Student: What are the two sequences?

Tutor: The target, hypoxanthine phosphoribosyltransferase from Bacteroidota: MKEIKILDKNFREMIPESIVTKRIGELAVMINNDYSGKEAIFLGILDGAFLFAAELYKRIDILSRISFVKLASYQGTRTTGTVRELIGLNEDITGKEIVVIEDVADTGHTLNMIIDELRKRKAGKVRIATLLYKPDSFQYKDTVKPDYVGFEIDNNFVVGHGLDYNGYGRNLPAIYTLI

The starting nanobody: QVQLQESGGGLVQAGGSLRLSCAASGGINTISAMAWFRQAPGKAREFAAGIGLFDDSIDYEDSVKGRFTISRDNAKNTMYLQMNSLKPEDTAVYYCAATKKYEYDLEWSESNFKYWGKGTQVTVSS

Structure prediction before any mutation:
Amino acid sequence: MKEIKILDKNFREMIPESIVTKRIGELAVMINNDYSGKEAIFLGILDGAFLFAAELYKRIDILSRISFVKLASYQGTRTTGTVRELIGLNEDITGKEIVVIEDVADTGHTLNMIIDELRKRKAGKVRIATLLYKPDSFQYKDTVKPDYVGFEIDNNFVVGHGLDYNGYGRNLPAIYTLI
Amino acid sequence: QVQLQESGGGLVQAGGSLRLSCAASGGINTISAMAWFRQAPGKAREFAAGIGLFDDSIDYEDSVKGRFTISRDNAKNTMYLQMNSLKPEDTAVYYCAATKKYEYDLEWSESNFKYWGKGTQVTVSS
Repeated sequence: MKEIKILDKNFREMIPESIVTKRIGELAVMINNDYSGKEAIFLGILDGAFLFAAELYKRIDILSRISFVKLASYQGTRTTGTVRELIGLNEDITGKEIVVIEDVADTGHTLNMIIDELRKRKAGKVRIATLLYKPDSFQYKDTVKPDYVGFEIDNNFVVGHGLDYNGYGRNLPAIYTLI
Repeated sequence: QVQLQESGGGLVQAGGSLRLSCAASGGINTISAMAWFRQAPGKAREFAAGIGLFDDSIDYEDSVKGRFTISRDNAKNTMYLQMNSLKPEDTAVYYCAATKKYEYDLEWSESNFKYWGKGTQVTVSS
């Protein structure tokens, strides 16, 4: 059992690299089958999904494009409160089939905001691919449904394969859970 | 919602063989493990055999090792239990169980399995 320390916290290997890689291949098969004869736009959600998106997309064999986006926050100058906007989506997606790629569907706040923005832009059908899903934490089951799920996991804090602790650990090829 | 349907139970003489099947349907893509549990008359339901679906790991309760073989057919979404050299103490209701939650070192206890079949009776006569 591999254990590592990142800053002040200790982690143990939870999902080995070989299992993650095999599962990503299985998800790609599912998507290729569902979209056979169709075109799709893949949207990878930065920063955490960059590795999952890259590994998944290499195995996609349908007519498609990929963009990377980030949900950014900034303070409004005229009104109160935080303003959220989707940065990096520069193409017209009216009526387009979209596959959102996320590293972990935890509370679902990020996914919910992205789905709302895609609806405002008149996207066609939107589906969600997530490497990890925490169903016990997820707060949007009525309105947001992960369509392609790698692994369902407990509420434990995890790092690796794009997921970080204070910026560190994204480059770990396996998924580690907090001890 | 995951649904599990067992088949293949019945009456067999000691020393005989049976093959149980468990067909899974409904939201099965994230099932991470499946198992057979059994409940003898008047006893608690206990683990018999299990299989991890992402890594193909297999585990058996000690009293069935060497006699029972668990396997699966991914194309049919079906798990099997081949039961050889059956003994009267193997008489039980056999339940198929599944969980979606991934755990590296899955503990084969009832509390870790959310989805259950209705069970199939196996009776081994002496």

Numbering runs sequentially along each chain. Every structure here, and every gain, loss or tie, is computed rather than measured.

Student: Where does the nanobody sit?

Tutor: Across target residues 149–154, the helix carrying R23, and a stretch near the N-terminus. The binder contributes N29 and T30 from CDR1, F54 and D56 from CDR2, and residues 100–104 from CDR3.

Student: What do the binder mutations T30->P, Y102->H and D105->S do?

Tutor: The modelled interface deteriorates sharply, leaving no reliable pose. In the starting design, T30 hydrogen-bonds to target E152, while Y102 lies against target I15 and F151 and pairs backbones with E152. D105 only grazes the target, so the first two mutations are likelier culprits.

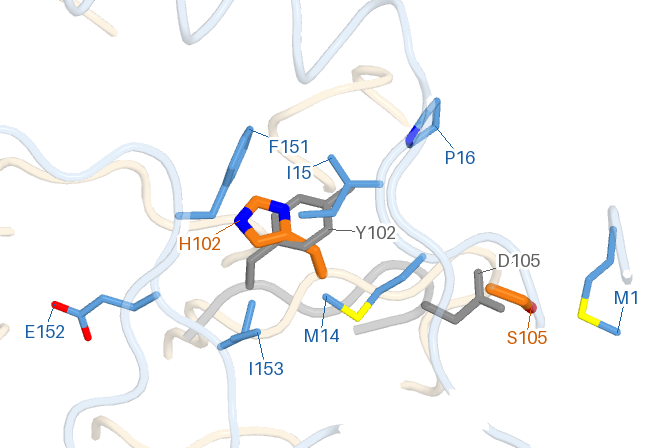
Y102->H and D105->S near target M1, I15, F151 and E152, with old side chains gray, new ones orange and target residues blue. These views use one predicted model apiece and draw its polar contacts as dashes; the text counts only contacts that most of the models share.

Student: And F54->K, Y102->E and Y104->T?

Tutor: Again the modelled interface deteriorates severely, without a dependable placement. Three aromatic rings go at once, including F54 against target R23 and F151, and Y104 against target M1, M14 and P16. Charged or small polar replacements probably suit these largely nonpolar surfaces poorly.

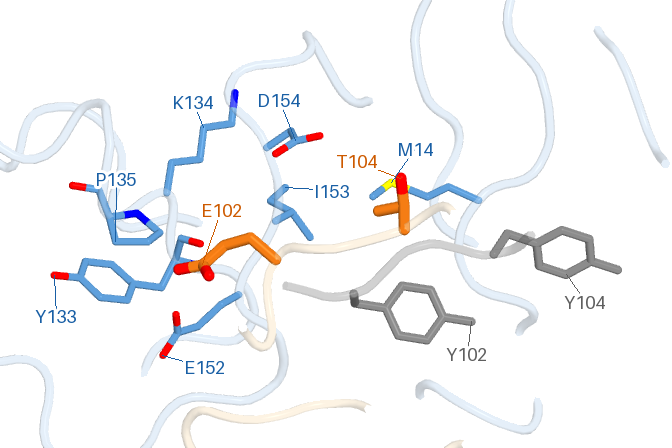
Y102->E and Y104->T laid onto the earlier pose, near target M14, E152 and D154.

Student: What about N29->S, T30->A and Y104->I?

Tutor: This mutant's modelled interface deteriorates greatly. S29 keeps the old contacts, but alanine has no hydroxyl for target E152, and I104 reaches only target P16. Either loss could contribute.

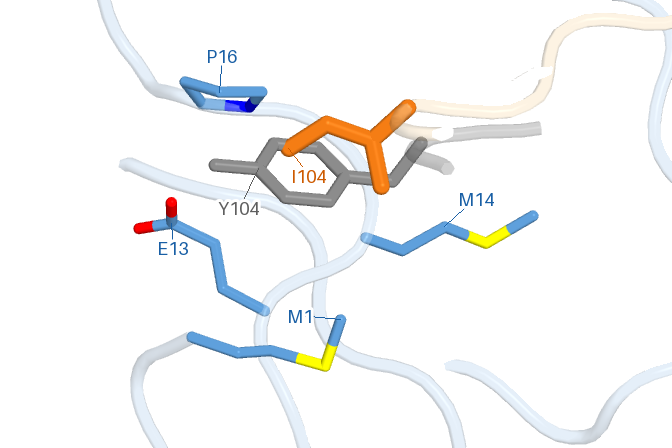
Y104->I beside target M1, M14 and P16.

Student: F54->L with K100->L?

Tutor: The modelled interface deteriorates badly. L100 still touches target E152, though without a complementary charge. L54 keeps target F151 but loses R23, whose flat charged group can favor aromatic neighbors. CDR1 contacts also shift, with N29 losing its backbone bond to R23.

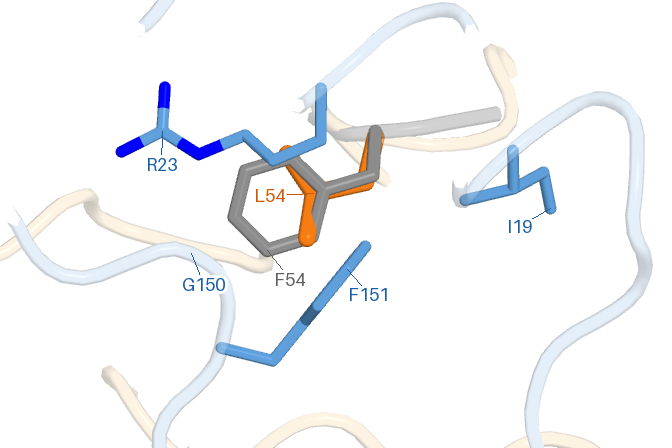
F54->L beside target R23 and F151.

Student: How do F54->Y and K101->D fare?

Tutor: The modelled interface deteriorates a great deal. Y54 adds a hydrogen bond to the target's G150 backbone, but K101's salt bridge to target D154 disappears, as does Y102's backbone pairing. Putting an acid near an acidic patch plausibly hurts.

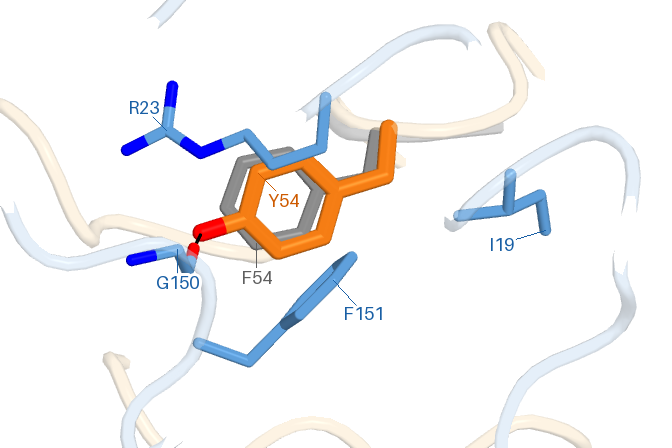
F54->Y beside target R23, G150 and F151.

Student: T30->Y, D55->Y and K101->R?

Tutor: They make the modelled interface deteriorate steeply, and no pose is trustworthy. Arginine preserves K101's charge and D55 hardly meets the target, so a bulky ring in T30's spot against target V149 and E152 is one suspect.

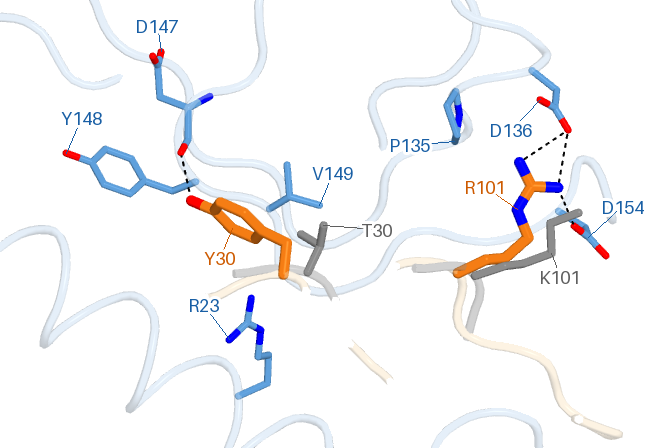
T30->Y and K101->R near target V149, D136 and D154.

Student: What happens with T30->I and D55->R?

Tutor: The modelled interface deteriorates markedly. I30 adds contact with target F151, R55 settles against target I19, and Y102 gains a bond to the target's M14 backbone. Yet isoleucine cannot make threonine's hydrogen bond to E152, which may matter more.

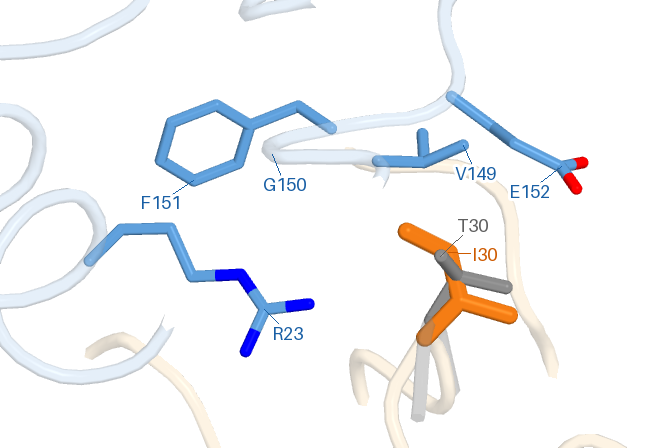
T30->I beside target V149, F151 and E152.

Student: And N29->S with D55->S?

Tutor: The modelled interface improves, making this mutant the running best. S29 gives up contact with target M30, but keeps its backbone bond to target R23 and adds another hydrogen bond to it. That may explain the gain, although S55, still just brushing target I19, could contribute.

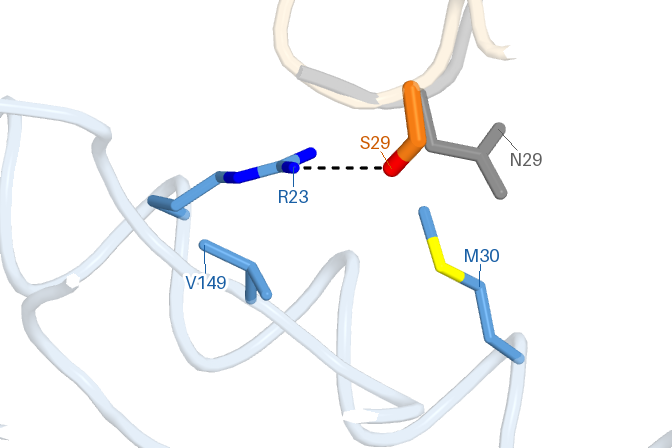
N29->S beside target R23 and M30.

Student: On that background, what of T30->K, K101->E and Y104->W?

Tutor: The modelled interface deteriorates drastically, with no credible pose. The mutant removes T30's hydroxyl, reverses the charge facing target D154, and enlarges the ring beside target M1 and M14. Their effects cannot be separated.

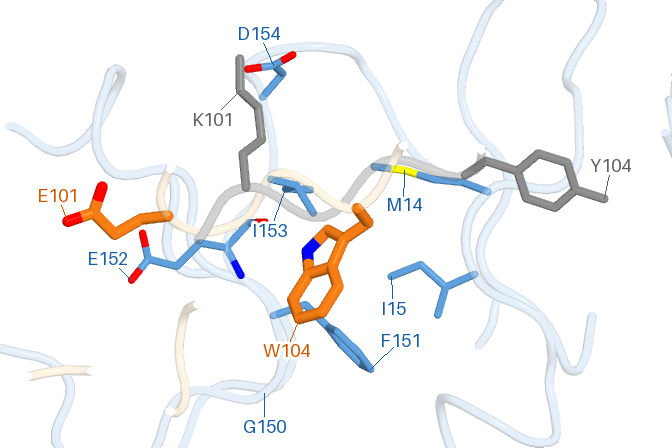
Y104->W and K101->E laid onto the earlier pose, near target M14, E152 and D154.

Student: S32->A, Y104->P and S109->I?

Tutor: Here the modelled interface improves, and all three join the running best. P104 retains target M14 but loses M1, while positions 32 and 109 make no lasting target contact before or after. Contacts don't explain the gain; loop shape might.

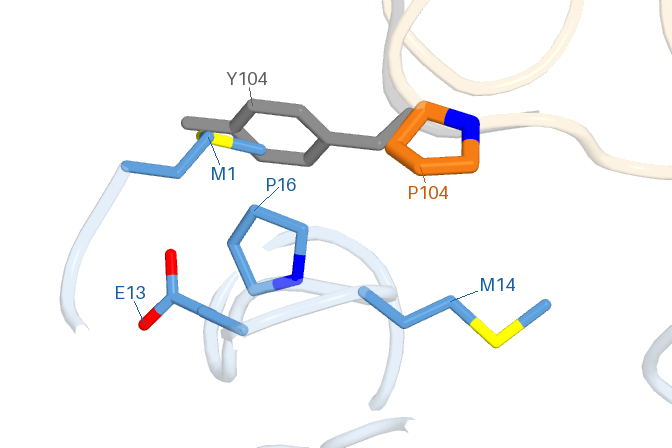
Y104->P beside target M1 and M14.

Student: What follows from T30->N and Y102->K?

Tutor: The modelled interface deteriorates heavily, and the placement becomes uncertain. Asparagine is polar but shaped differently from threonine, and lysine replaces a ring lying on target M14, I15 and F151. Either could unsettle the bonds to target E152.

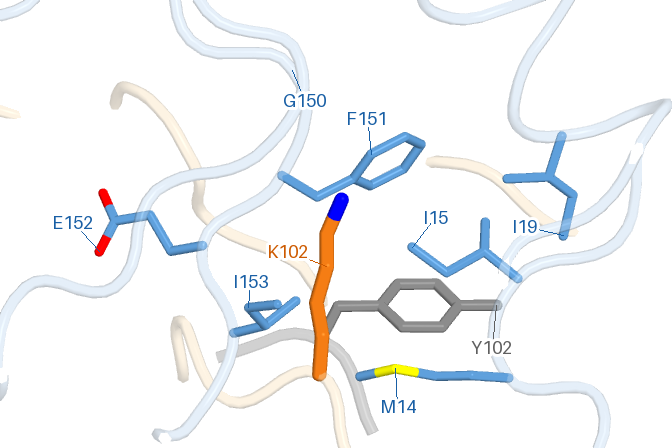
Y102->K laid onto the earlier pose, near target I15, F151 and E152.

Student: F54->Y with P104->V?

Tutor: The modelled interface deteriorates by a wide margin. Y54 again bonds to the target's G150 backbone, and V104 still meets target M14, so the contacts offer no explanation. Both mutants carrying Y54 do poorly, but neither isolates it.

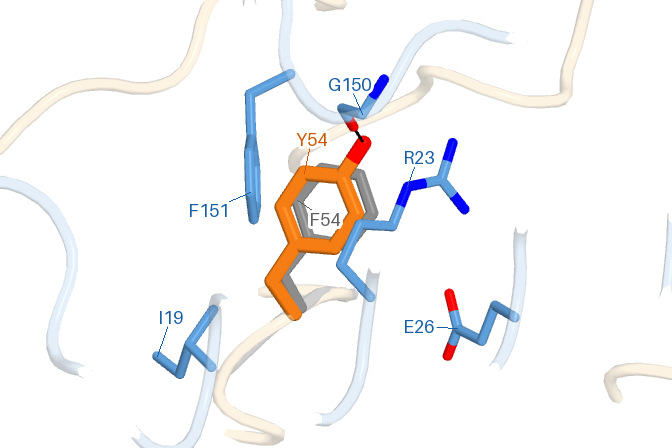
F54->Y near target R23, E26, G150 and F151.

Student: What about S55->D, Y102->S and P104->R?

Tutor: The modelled interface deteriorates, and the nanobody adopts a different pose. S102 now touches target F157, D55 bonds to target N166, and R104 forms a salt bridge with target D164. These apparently fail to make up for Y102's lost packing and backbone pairing.

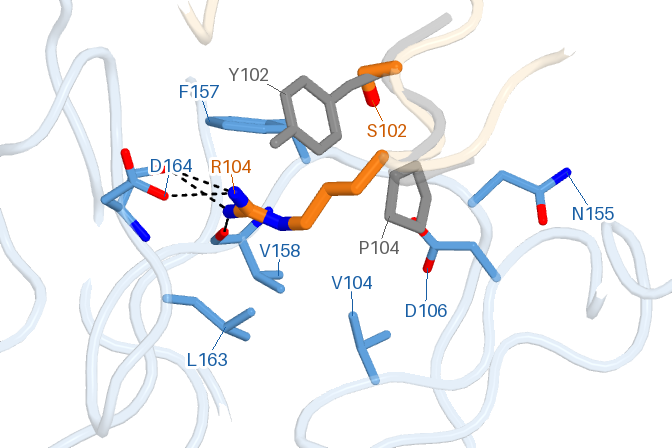
P104->R and Y102->S, with the old binder laid onto the new pose, near target F157, L163 and D164.

Student: P104->Y and L106->I?

Tutor: The modelled interface is essentially unchanged, so the running best stays. Tyrosine adds contact with target M1 and P16, and Y102 bonds to the target's M14 backbone, while binder position 106 stays out of contact. This suggests proline is not essential to the earlier gain.

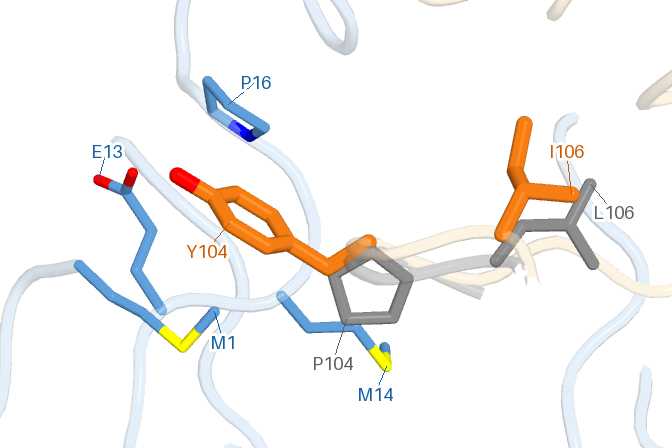
P104->Y and L106->I with target M1, M14 and P16.

Student: And L53->V, D56->G and E103->N?

Tutor: With these the modelled interface improves, and they carry forward. None of the new residues steadily touches the target. D56's salt bridge to target K22 goes, as does Y102's contact with target M14, but D105 gains a salt bridge with target R12. Removing E103, near target D154 in the starting design, might also ease repulsion. No single mutation can take the credit.

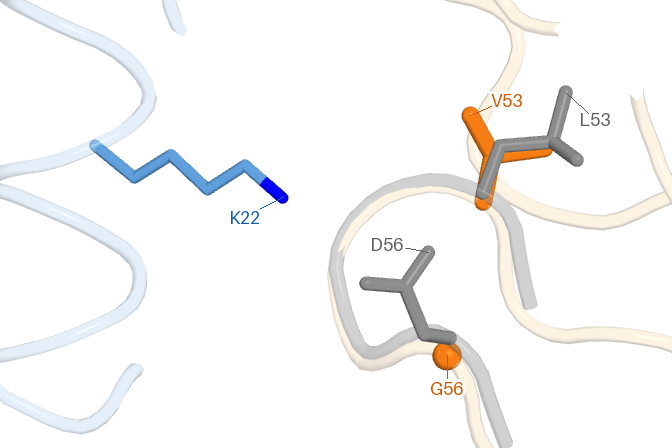
D56->G and L53->V with target K22.

Student: Which design is best overall?

Tutor: That last mutant, whose modelled interface is confident and improves greatly on the start: QVQLQESGGGLVQAGGSLRLSCAASGGISTIAAMAWFRQAPGKAREFAAGIGVFSGSIDYEDSVKGRFTISRDNAKNTMYLQMNSLKPEDTAVYYCAATKKYNPDLEWIESNFKYWGKGTQVTVSS

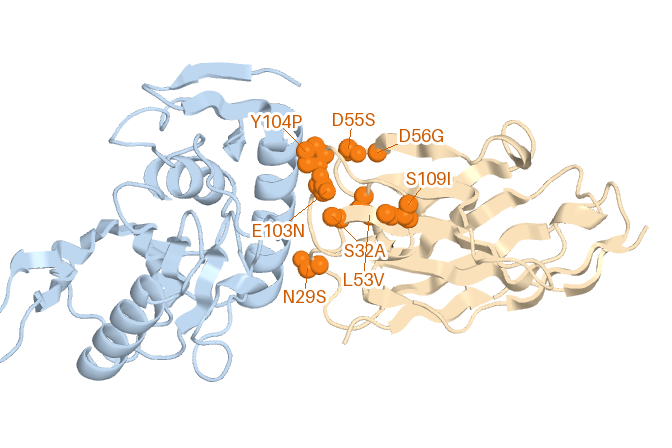
The final complex, with the target pale blue, the binder pale orange and side chains differing from the start as orange spheres.

Student: So what does this target want from a binder?

Tutor: The predictions favor holding target E152 through a threonine hydroxyl at binder position 30 and the backbone of Y102, with K100 alongside. They favor F54 against target R23 and F151, Y102's ring on target I15 and F151, and lysine at 101 bridging to target D136 and D154. Serine at 29 suits target R23, and aspartate at 105 pairs with target R12. Position 104 accommodates proline or tyrosine against target M14, and the bridge to target K22 seems dispensable.

Since the mutations always come in groups, individual roles remain inferences. Still, the predictions argue against replacing T30, F54 or Y102, placing an acid at 101, or assuming that extra contacts make a better interface.